The target is a carrier domain-containing protein from Actinomycetes, possibly just one domain of it.

Target sequence: MASAPWNETFETALRRGLPGLPAGEALPADVPLDAYGLDSLALIGVVGALETAFGVGLTGRVTVPVRTLTARLLWRAVETARRADGDDGRAGGAGTPGPSPWALA

Starting minibinder, 84 residues: SESAEEAFKELVEEFKERLKKAIEMGFSAKKRKFLFQLFLADFKFLSKEYNDPEGLEYAKSEMYKLREKLSPVDQKNLDEVLSQ

Structure prediction before any mutation:
């Protein structure tokens, strides 16, 4: 059983932009996604879905050309965006108040 | 080179086609801005691959020529993208 480096939410959203990848085949991490039919318009749709599903902003983090973009690179953009939010809460202690912007929201 | 010039011209035409399609499909201004960003990244990649900085400037000039045909929001977003 192969495990992907990403979660099911990511894979579901990305597959909607990949008409050339059969539903029963694993999504490879390092194959350029244009091999599966991803183009700029489809990528914009996928990124929008990922932003909604993960509650993050991605447009400034997808900085590679569509023709070189892989699932791993896109997932790294999601991870980085999530980490930026999560690092503010990394203390683990729920009772540690801080002056950070996220504590005041 | 001749192949670099052809590559930049083809990508510029693809940009124009994708932008027209994005407008027809009702993409938001945020999504159209992302389209500007994606194509600029493609042009930068092509410029680096061919070692052709003049090709990148040609592509930026072609993107800028569309400005007068765009809504005020798209004009602002294009200016922001091209200034980066």
């Amino acid at each position: 059983m192969a495990s992907a480096p990403w979660n099911e939410t990511f894979e579901t959203a990305l597959r909607r932009g990949l008409p050339g990848l059969p539903a029963g085949e694993a999504l490879p991490a390092d194959v350029p996604l244009d091999a599966y039919g991803l183009d700029s318009l489809a990528l914009i749709g996928v990124v929008g879905a990922l932003e909604t599903a993960f509650g993050v902003g991605l447009t400034g983090r997808v900085t590679v050309p569509v023709r070189t973009l892989t699932a791993r690179l896109l997932w790294r953009a999601v991870e980085t965006a999530r980490r930026a939010d999560g690092d503010d809460g990394r203390a683990g202690g729920a009772g540690t108040p801080g002056p950070s912007p996220w504590a005041l929201a | 080179s001749e192949s670099a010039e052809e590559a930049f011209k083809e990508l510029v035409e693809e940009f124009k086609e994708r932008l027209k399609k994005a407008i027809e499909m009702g993409f938001s201004a945020k999504k159209r801005k992302f389209l500007f960003q994606l194509f600029l990244a493609d042009f930068k990649f092509l410029s680096k691959e061919y070692n052709d900085p003049e090709g990148l400037e040609y592509a930026k000039s072609e993107m800028y020529k569309l400005r007068e045909k765009l809504s005020p929001v798209d004009q602002k977003n294009l200016d922001e993208v091209l200034s980066q």

The site is largely hydrophobic, combining a target helix bearing S40, L41, L43, I44 and V47 with the stretch from V62 to T68. The binder meets it mainly through helix 2. All structures and binding outcomes here are computed, not measured. Substitutions always refer to the binder.

## Trial 1: F34I/F45M

In binder helix 2, F34 rests on target I44, V47, T59 and V62, and F45 on target P65, R67 and T68. Introducing F34I/F45M sharply lowers predicted affinity. No reliable pose emerges, perhaps because aliphatic side chains cannot replace the broad ring faces.

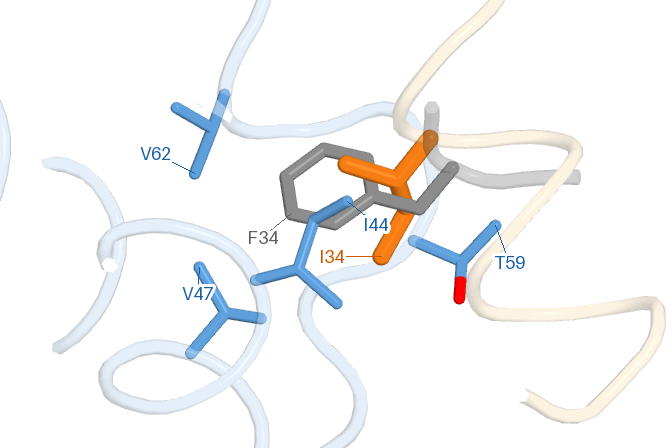
F34I, with the old side chain gray, the new one orange, and target I44, V47, T59 and V62 blue. Only one of the repeated predictions is pictured each time, with dashes for its possible hydrogen bonds; the discussion ignores those that don't recur across predictions.

## Trial 2: L35V/L38P/F45N

Along with F45, this changes binder L35, which touches target I44, and L38, which nestles among target S40, L43, I44 and V66. If tested, the variant is expected to finish far behind the best design so far. Proline probably disrupts helix 2, though its effect is not isolated.

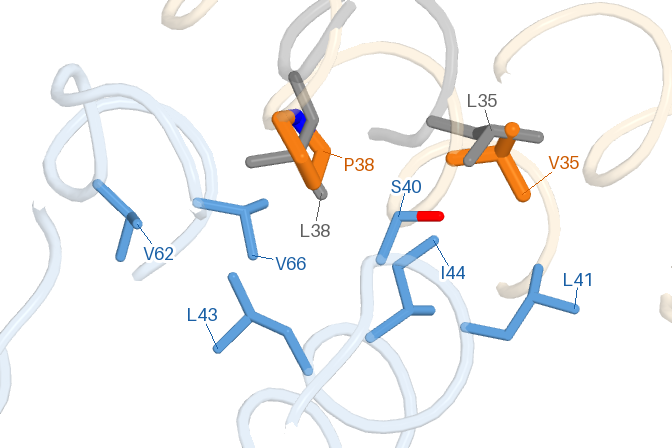
L38P and L35V overlaid on the earlier pose, near target S40, L43, I44 and V66.

## Trial 3: F27D/L38D

Binder loop residue F27 covers target L41 and I44, while L38 occupies the middle of the site. The predicted effect of F27D/L38D is much weaker binding. Burying carboxylates against hydrophobic side chains is likely costly.

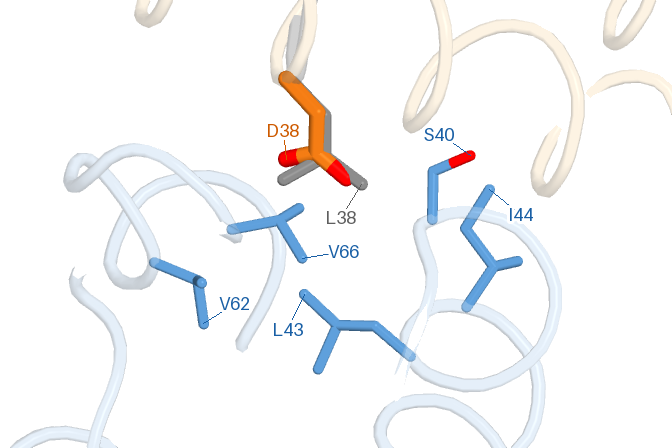
L38D on the earlier pose, beside target L43, I44 and V66.

## Trial 4: F34T/F39T/A41M

F34 changes together with two helix 2 neighbors: F39, which grazes target S40, and A41, which just reaches target T63 and P65. The computed call on binding is strongly unfavorable. With no dependable pose, loss of the ring at 34 is only a suspected cause.

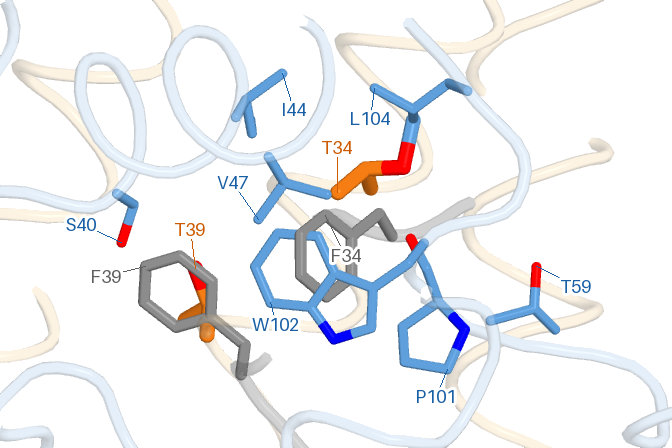
F34T and F39T with target S40, I44, V47 and W102.

## Trial 5: K31V/L35W/F45M

Binder K31 and L35 both lean on target I44, and F45 covers the area around target P65. Judged against the best design so far, this variant's modelled hold is far looser. Tryptophan may be too bulky at 35, but either other change could contribute.

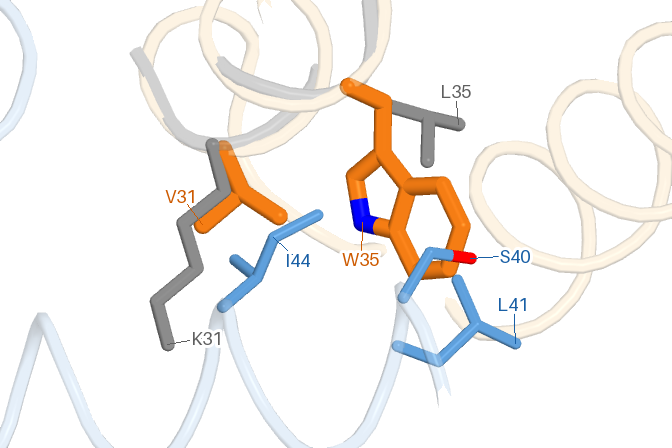
L35W and K31V on the earlier pose, facing target S40, L41 and I44.

## Trial 6: L11Y/L35S

L11, in binder helix 1, brushes target R67, while L35 meets target I44. Introducing L11Y/L35S greatly reduces predicted affinity. Serine plausibly offers that isoleucine too little nonpolar surface.

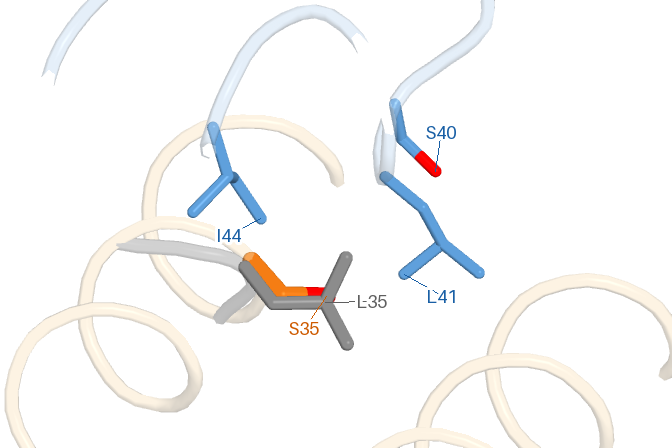
L35S on the earlier pose, near target S40, L41 and I44.

## Trial 7: F27W/K31R

Binder F27 and K31 share target I44 as a partner. F27W/K31R is predicted to come out well behind the best design so far. Both substitutions keep their chemical class, so added bulk may be the problem, though no trustworthy pose confirms it.

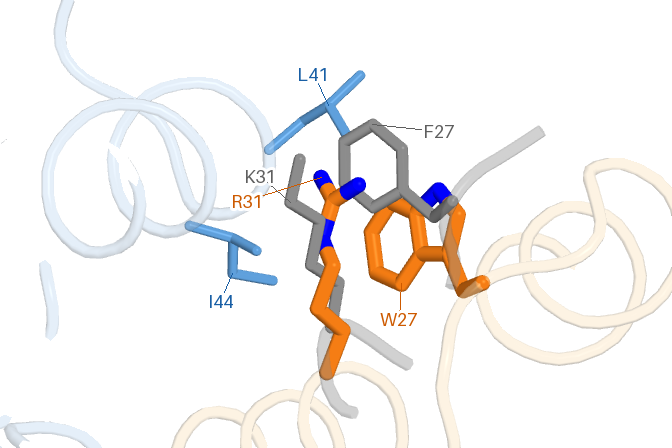
F27W and K31R beside target L41 and I44.

## Trial 8: F27L/L38F

This swaps the side chains of binder F27 and L38, both in contact with target I44. The expected effect is weaker binding. The placement is uncertain, but since composition is unchanged, shape seems to matter beyond hydrophobicity alone.

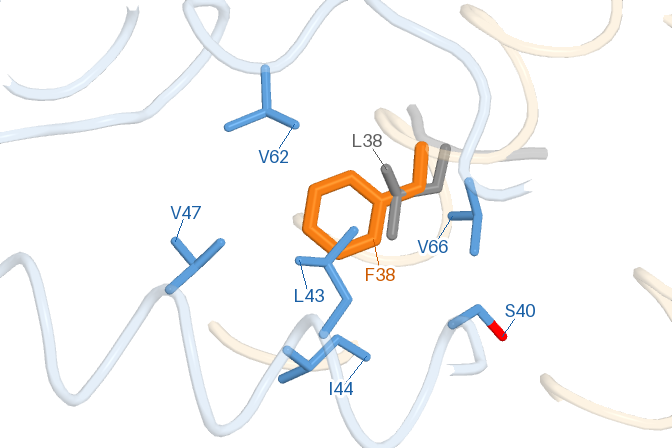
L38F among target L43, I44, V47, V62 and V66.

## Trial 9: F27W/D42V/F45N

Binder F27 lies on target L41 and I44, while D42 and F45 both touch target P65. Against the best design so far, the predicted grip is much looser. Both ends of the interface change at once, and no clear pose shows which matters more.

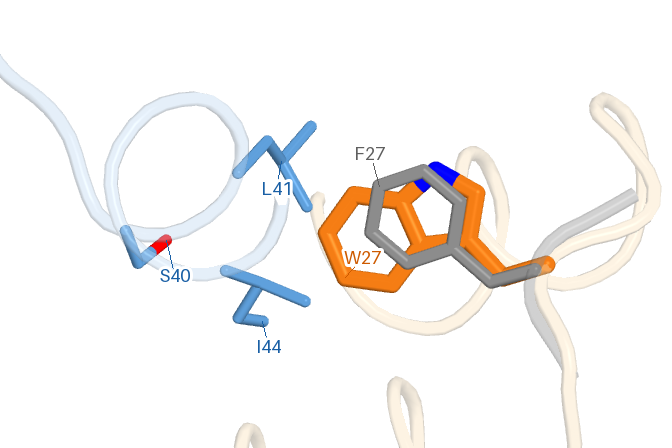
F27W on the earlier pose, next to target S40, L41 and I44.

## Trial 10: R18W/L38H

R18, in binder helix 1, contacts target L41, and L38 sits against target L43 and I44. The computed verdict on binding is very unfavorable. Histidine's polar ring probably fits the leucine's niche poorly.

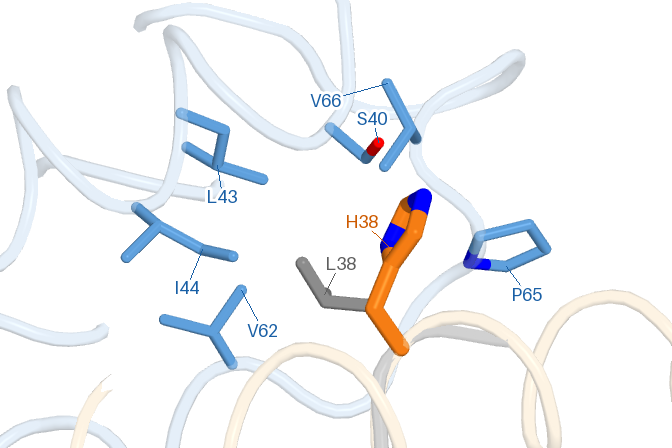
L38H on the earlier pose, among target L43, I44 and V66.

## Trial 11: L38E/D42L

Here the binder's acidic group moves from position 42, beside target P65, to 38, beside target L43 and I44. Introducing the pair lowers predicted affinity steeply. The charge would presumably have to shed water without gaining a partner.

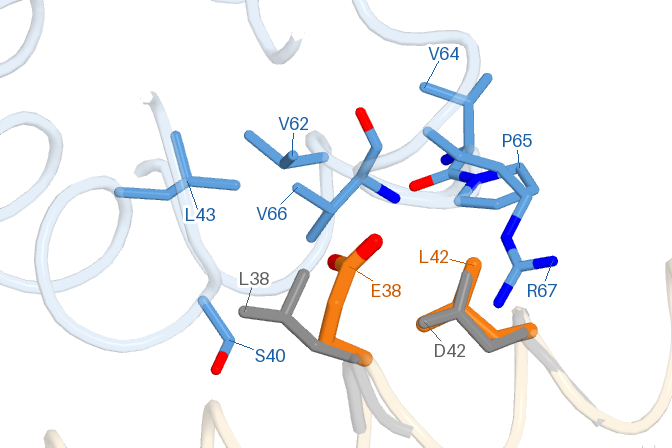
L38E and D42L on the earlier pose, with target L43, P65, V66 and R67.

## Trial 12: F27V/K30N/A41N

Binder F27 covers target L41 and I44, K30 forms a salt bridge with target E51, and A41 skims target T63 and P65. If tested, the variant is expected to trail the best design so far. Reduced hydrophobic cover at 27 may contribute, but the pose is unresolved.

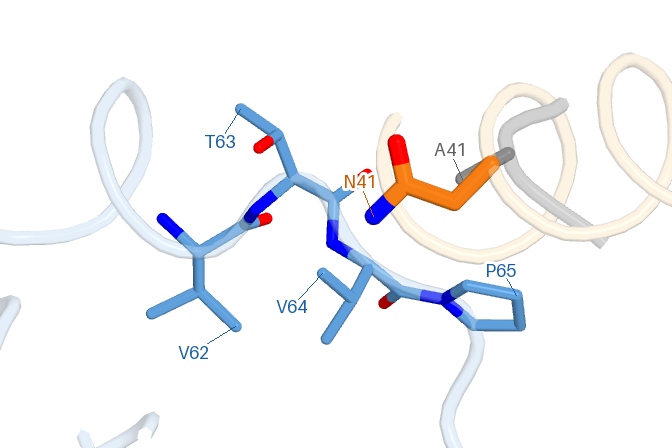
A41N on the earlier pose, by target V62, T63, V64 and P65.

## Trial 13: F34I/L35I/Q37S

Binder F34 and L35 press on target I44, and Q37 lightly touches target T59. The predicted effect is far weaker binding. Beta-branched isoleucines may pack differently and support the helix less well.

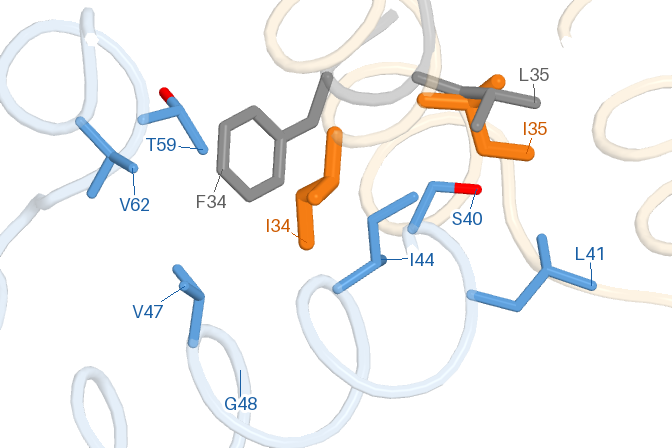
F34I and L35I on the earlier pose, against target I44, V47 and V62.

## Trial 14: L38Q/V73T/N77L

Binder L38 sits between target L43, I44 and V66, whereas V73 and N77, in helix 4, make no lasting target contact. The modelled hold is far looser than for the best design so far, still the starting sequence. A polar group at 38 is again the likeliest cause.

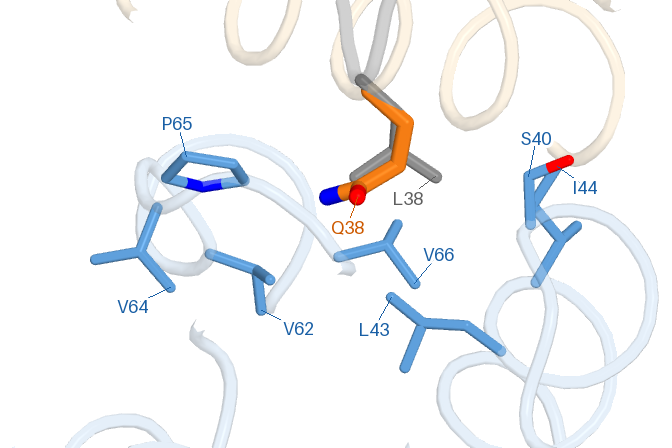
L38Q on the earlier pose, near target S40, L43, I44 and V66.

## Trial 15: F39N/A41M

Binder F39 only grazes target S40, and A41 hardly reaches target T63 and P65. The computed call on binding is favorable, and both substitutions are carried forward.

N39 hydrogen-bonds to target S40, and M41 lies along target T63, V64 and P65. An amide suits a serine hydroxyl, and methionine spans a gap that alanine cannot, so either could explain the gain. Binder K30 loses its salt bridge to target E51, which suggests that it is dispensable. A41M also appeared in trial 4, so that setback more likely came from the threonines.

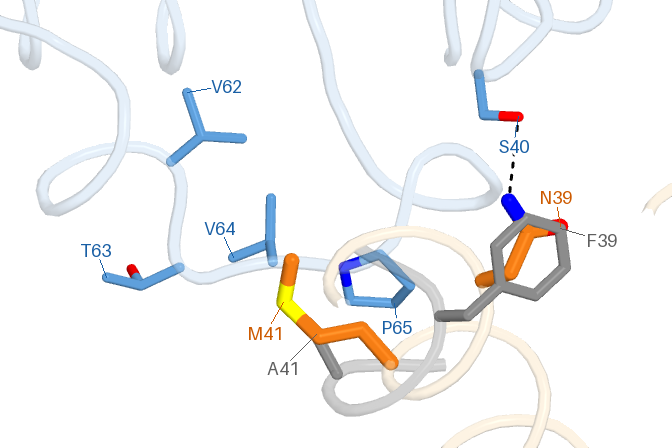
A41M and F39N with target S40, T63, V64 and P65.

## Trial 16: L11M/L35N

In the updated binder, L11 brushes target R67, and L35 contacts target S40 and I44. Introducing L11M/L35N lowers predicted affinity, so the pair is dropped.

M11 now rests on target R67, and N35 hydrogen-bonds to target S40 while still touching I44. These contacts do not explain the loss. Possibly the hydrogen bond fails to repay the removal of leucine's hydrophobic surface.

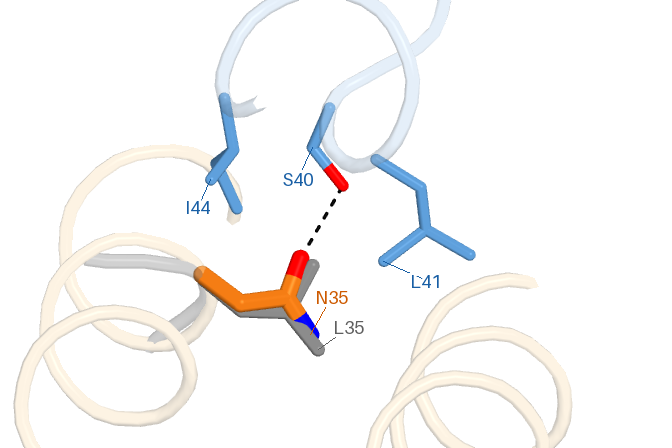
L35N near target S40, L41 and I44, with the old binder overlaid on the new pose.

## Trial 17: R18S/F45Y/K48E

Binder R18 currently forms a salt bridge with target D39, F45 covers target P65, R67 and T68, and K48 has no consistent partner. If tested, this variant is expected to come out ahead of the best design so far, and all three substitutions are kept.

S18 touches target L41, Y45 retains target P65 and T68, and E48 still has no steady contact. Binder L38 regains contact with target V66, while N39 loses its hydrogen bond. The contacts offer no clear explanation, although tyrosine preserves the ring, and a more negative binder might suit target R67.

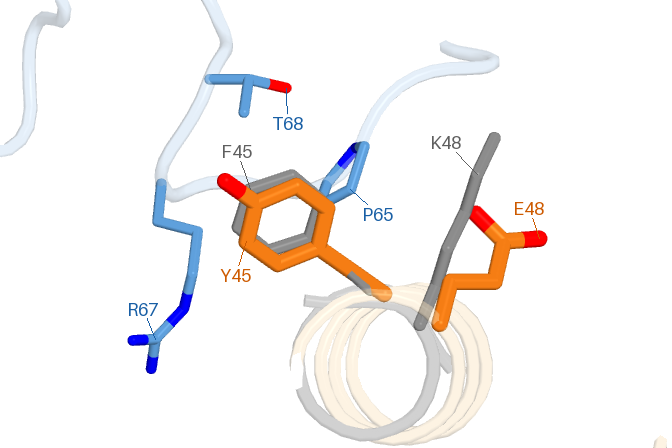
F45Y and K48E with target P65, R67 and T68.

## Trial 18: F34Y/K44I

Binder F34 sits on target I44, V47 and V62, while binder K44, also in helix 2, has no stable target contact. The predicted effect is stronger binding, and both substitutions are kept.

Y34 contacts target I44, V62 and W102 and hydrogen-bonds to the V62 backbone. Binder L35 and N39 re-engage target S40, and D42 touches target P65, while S18 leaves target L41. Keeping the ring while adding a polar anchor is the likely benefit, though K44I may contribute.

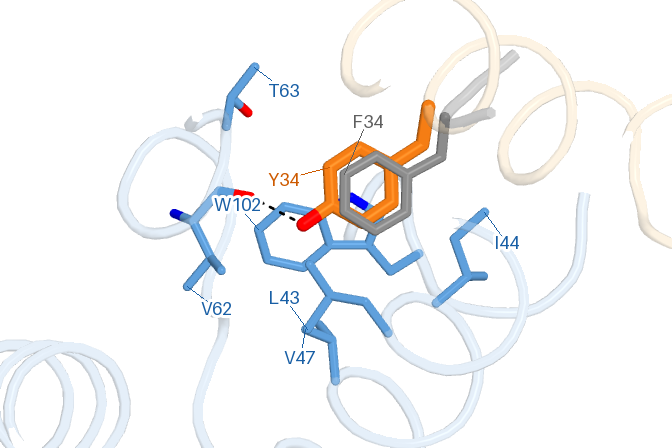
F34Y among target I44, V47, V62 and W102.

## The resulting design

The best design overall carries R18S/F34Y/F39N/A41M/K44I/F45Y/K48E. It is predicted to bind far better than the start, with a confidently modelled interface.

Final sequence: SESAEEAFKELVEEFKESLKKAIEMGFSAKKRKYLFQLNLMDFIYLSEEYNDPEGLEYAKSEMYKLREKLSPVDQKNLDEVLSQ

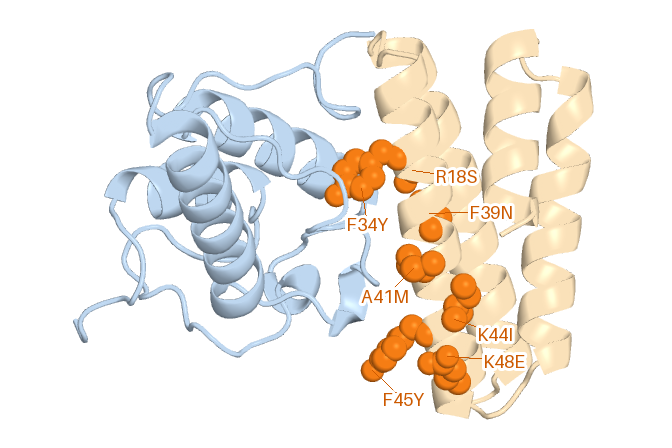
The final complex, with the target pale blue, the binder pale orange, and side chains that differ from the start as orange spheres.

Every trial combined substitutions, so preferences at single positions are inferred. The predictions favor a hydrophobic center of binder F27, L35 and L38 around target I44, with aromatic rings at binder positions 34 and 45. Tyrosine serves at both, and at 34 it also reaches the target backbone. Around that center, they favor a small hydrogen-bonding side chain at 39 for target S40 and a long nonpolar one at 41 for target T63 to P65. Binder D42 looks worth keeping, since it ends up hydrogen-bonded to the backbone of target V66 and R67.

The predictions argue against charge, polarity or proline at binder position 38, losing the rings at 34 or 45, and replacing F27, L35 or L38 even with other hydrophobic residues.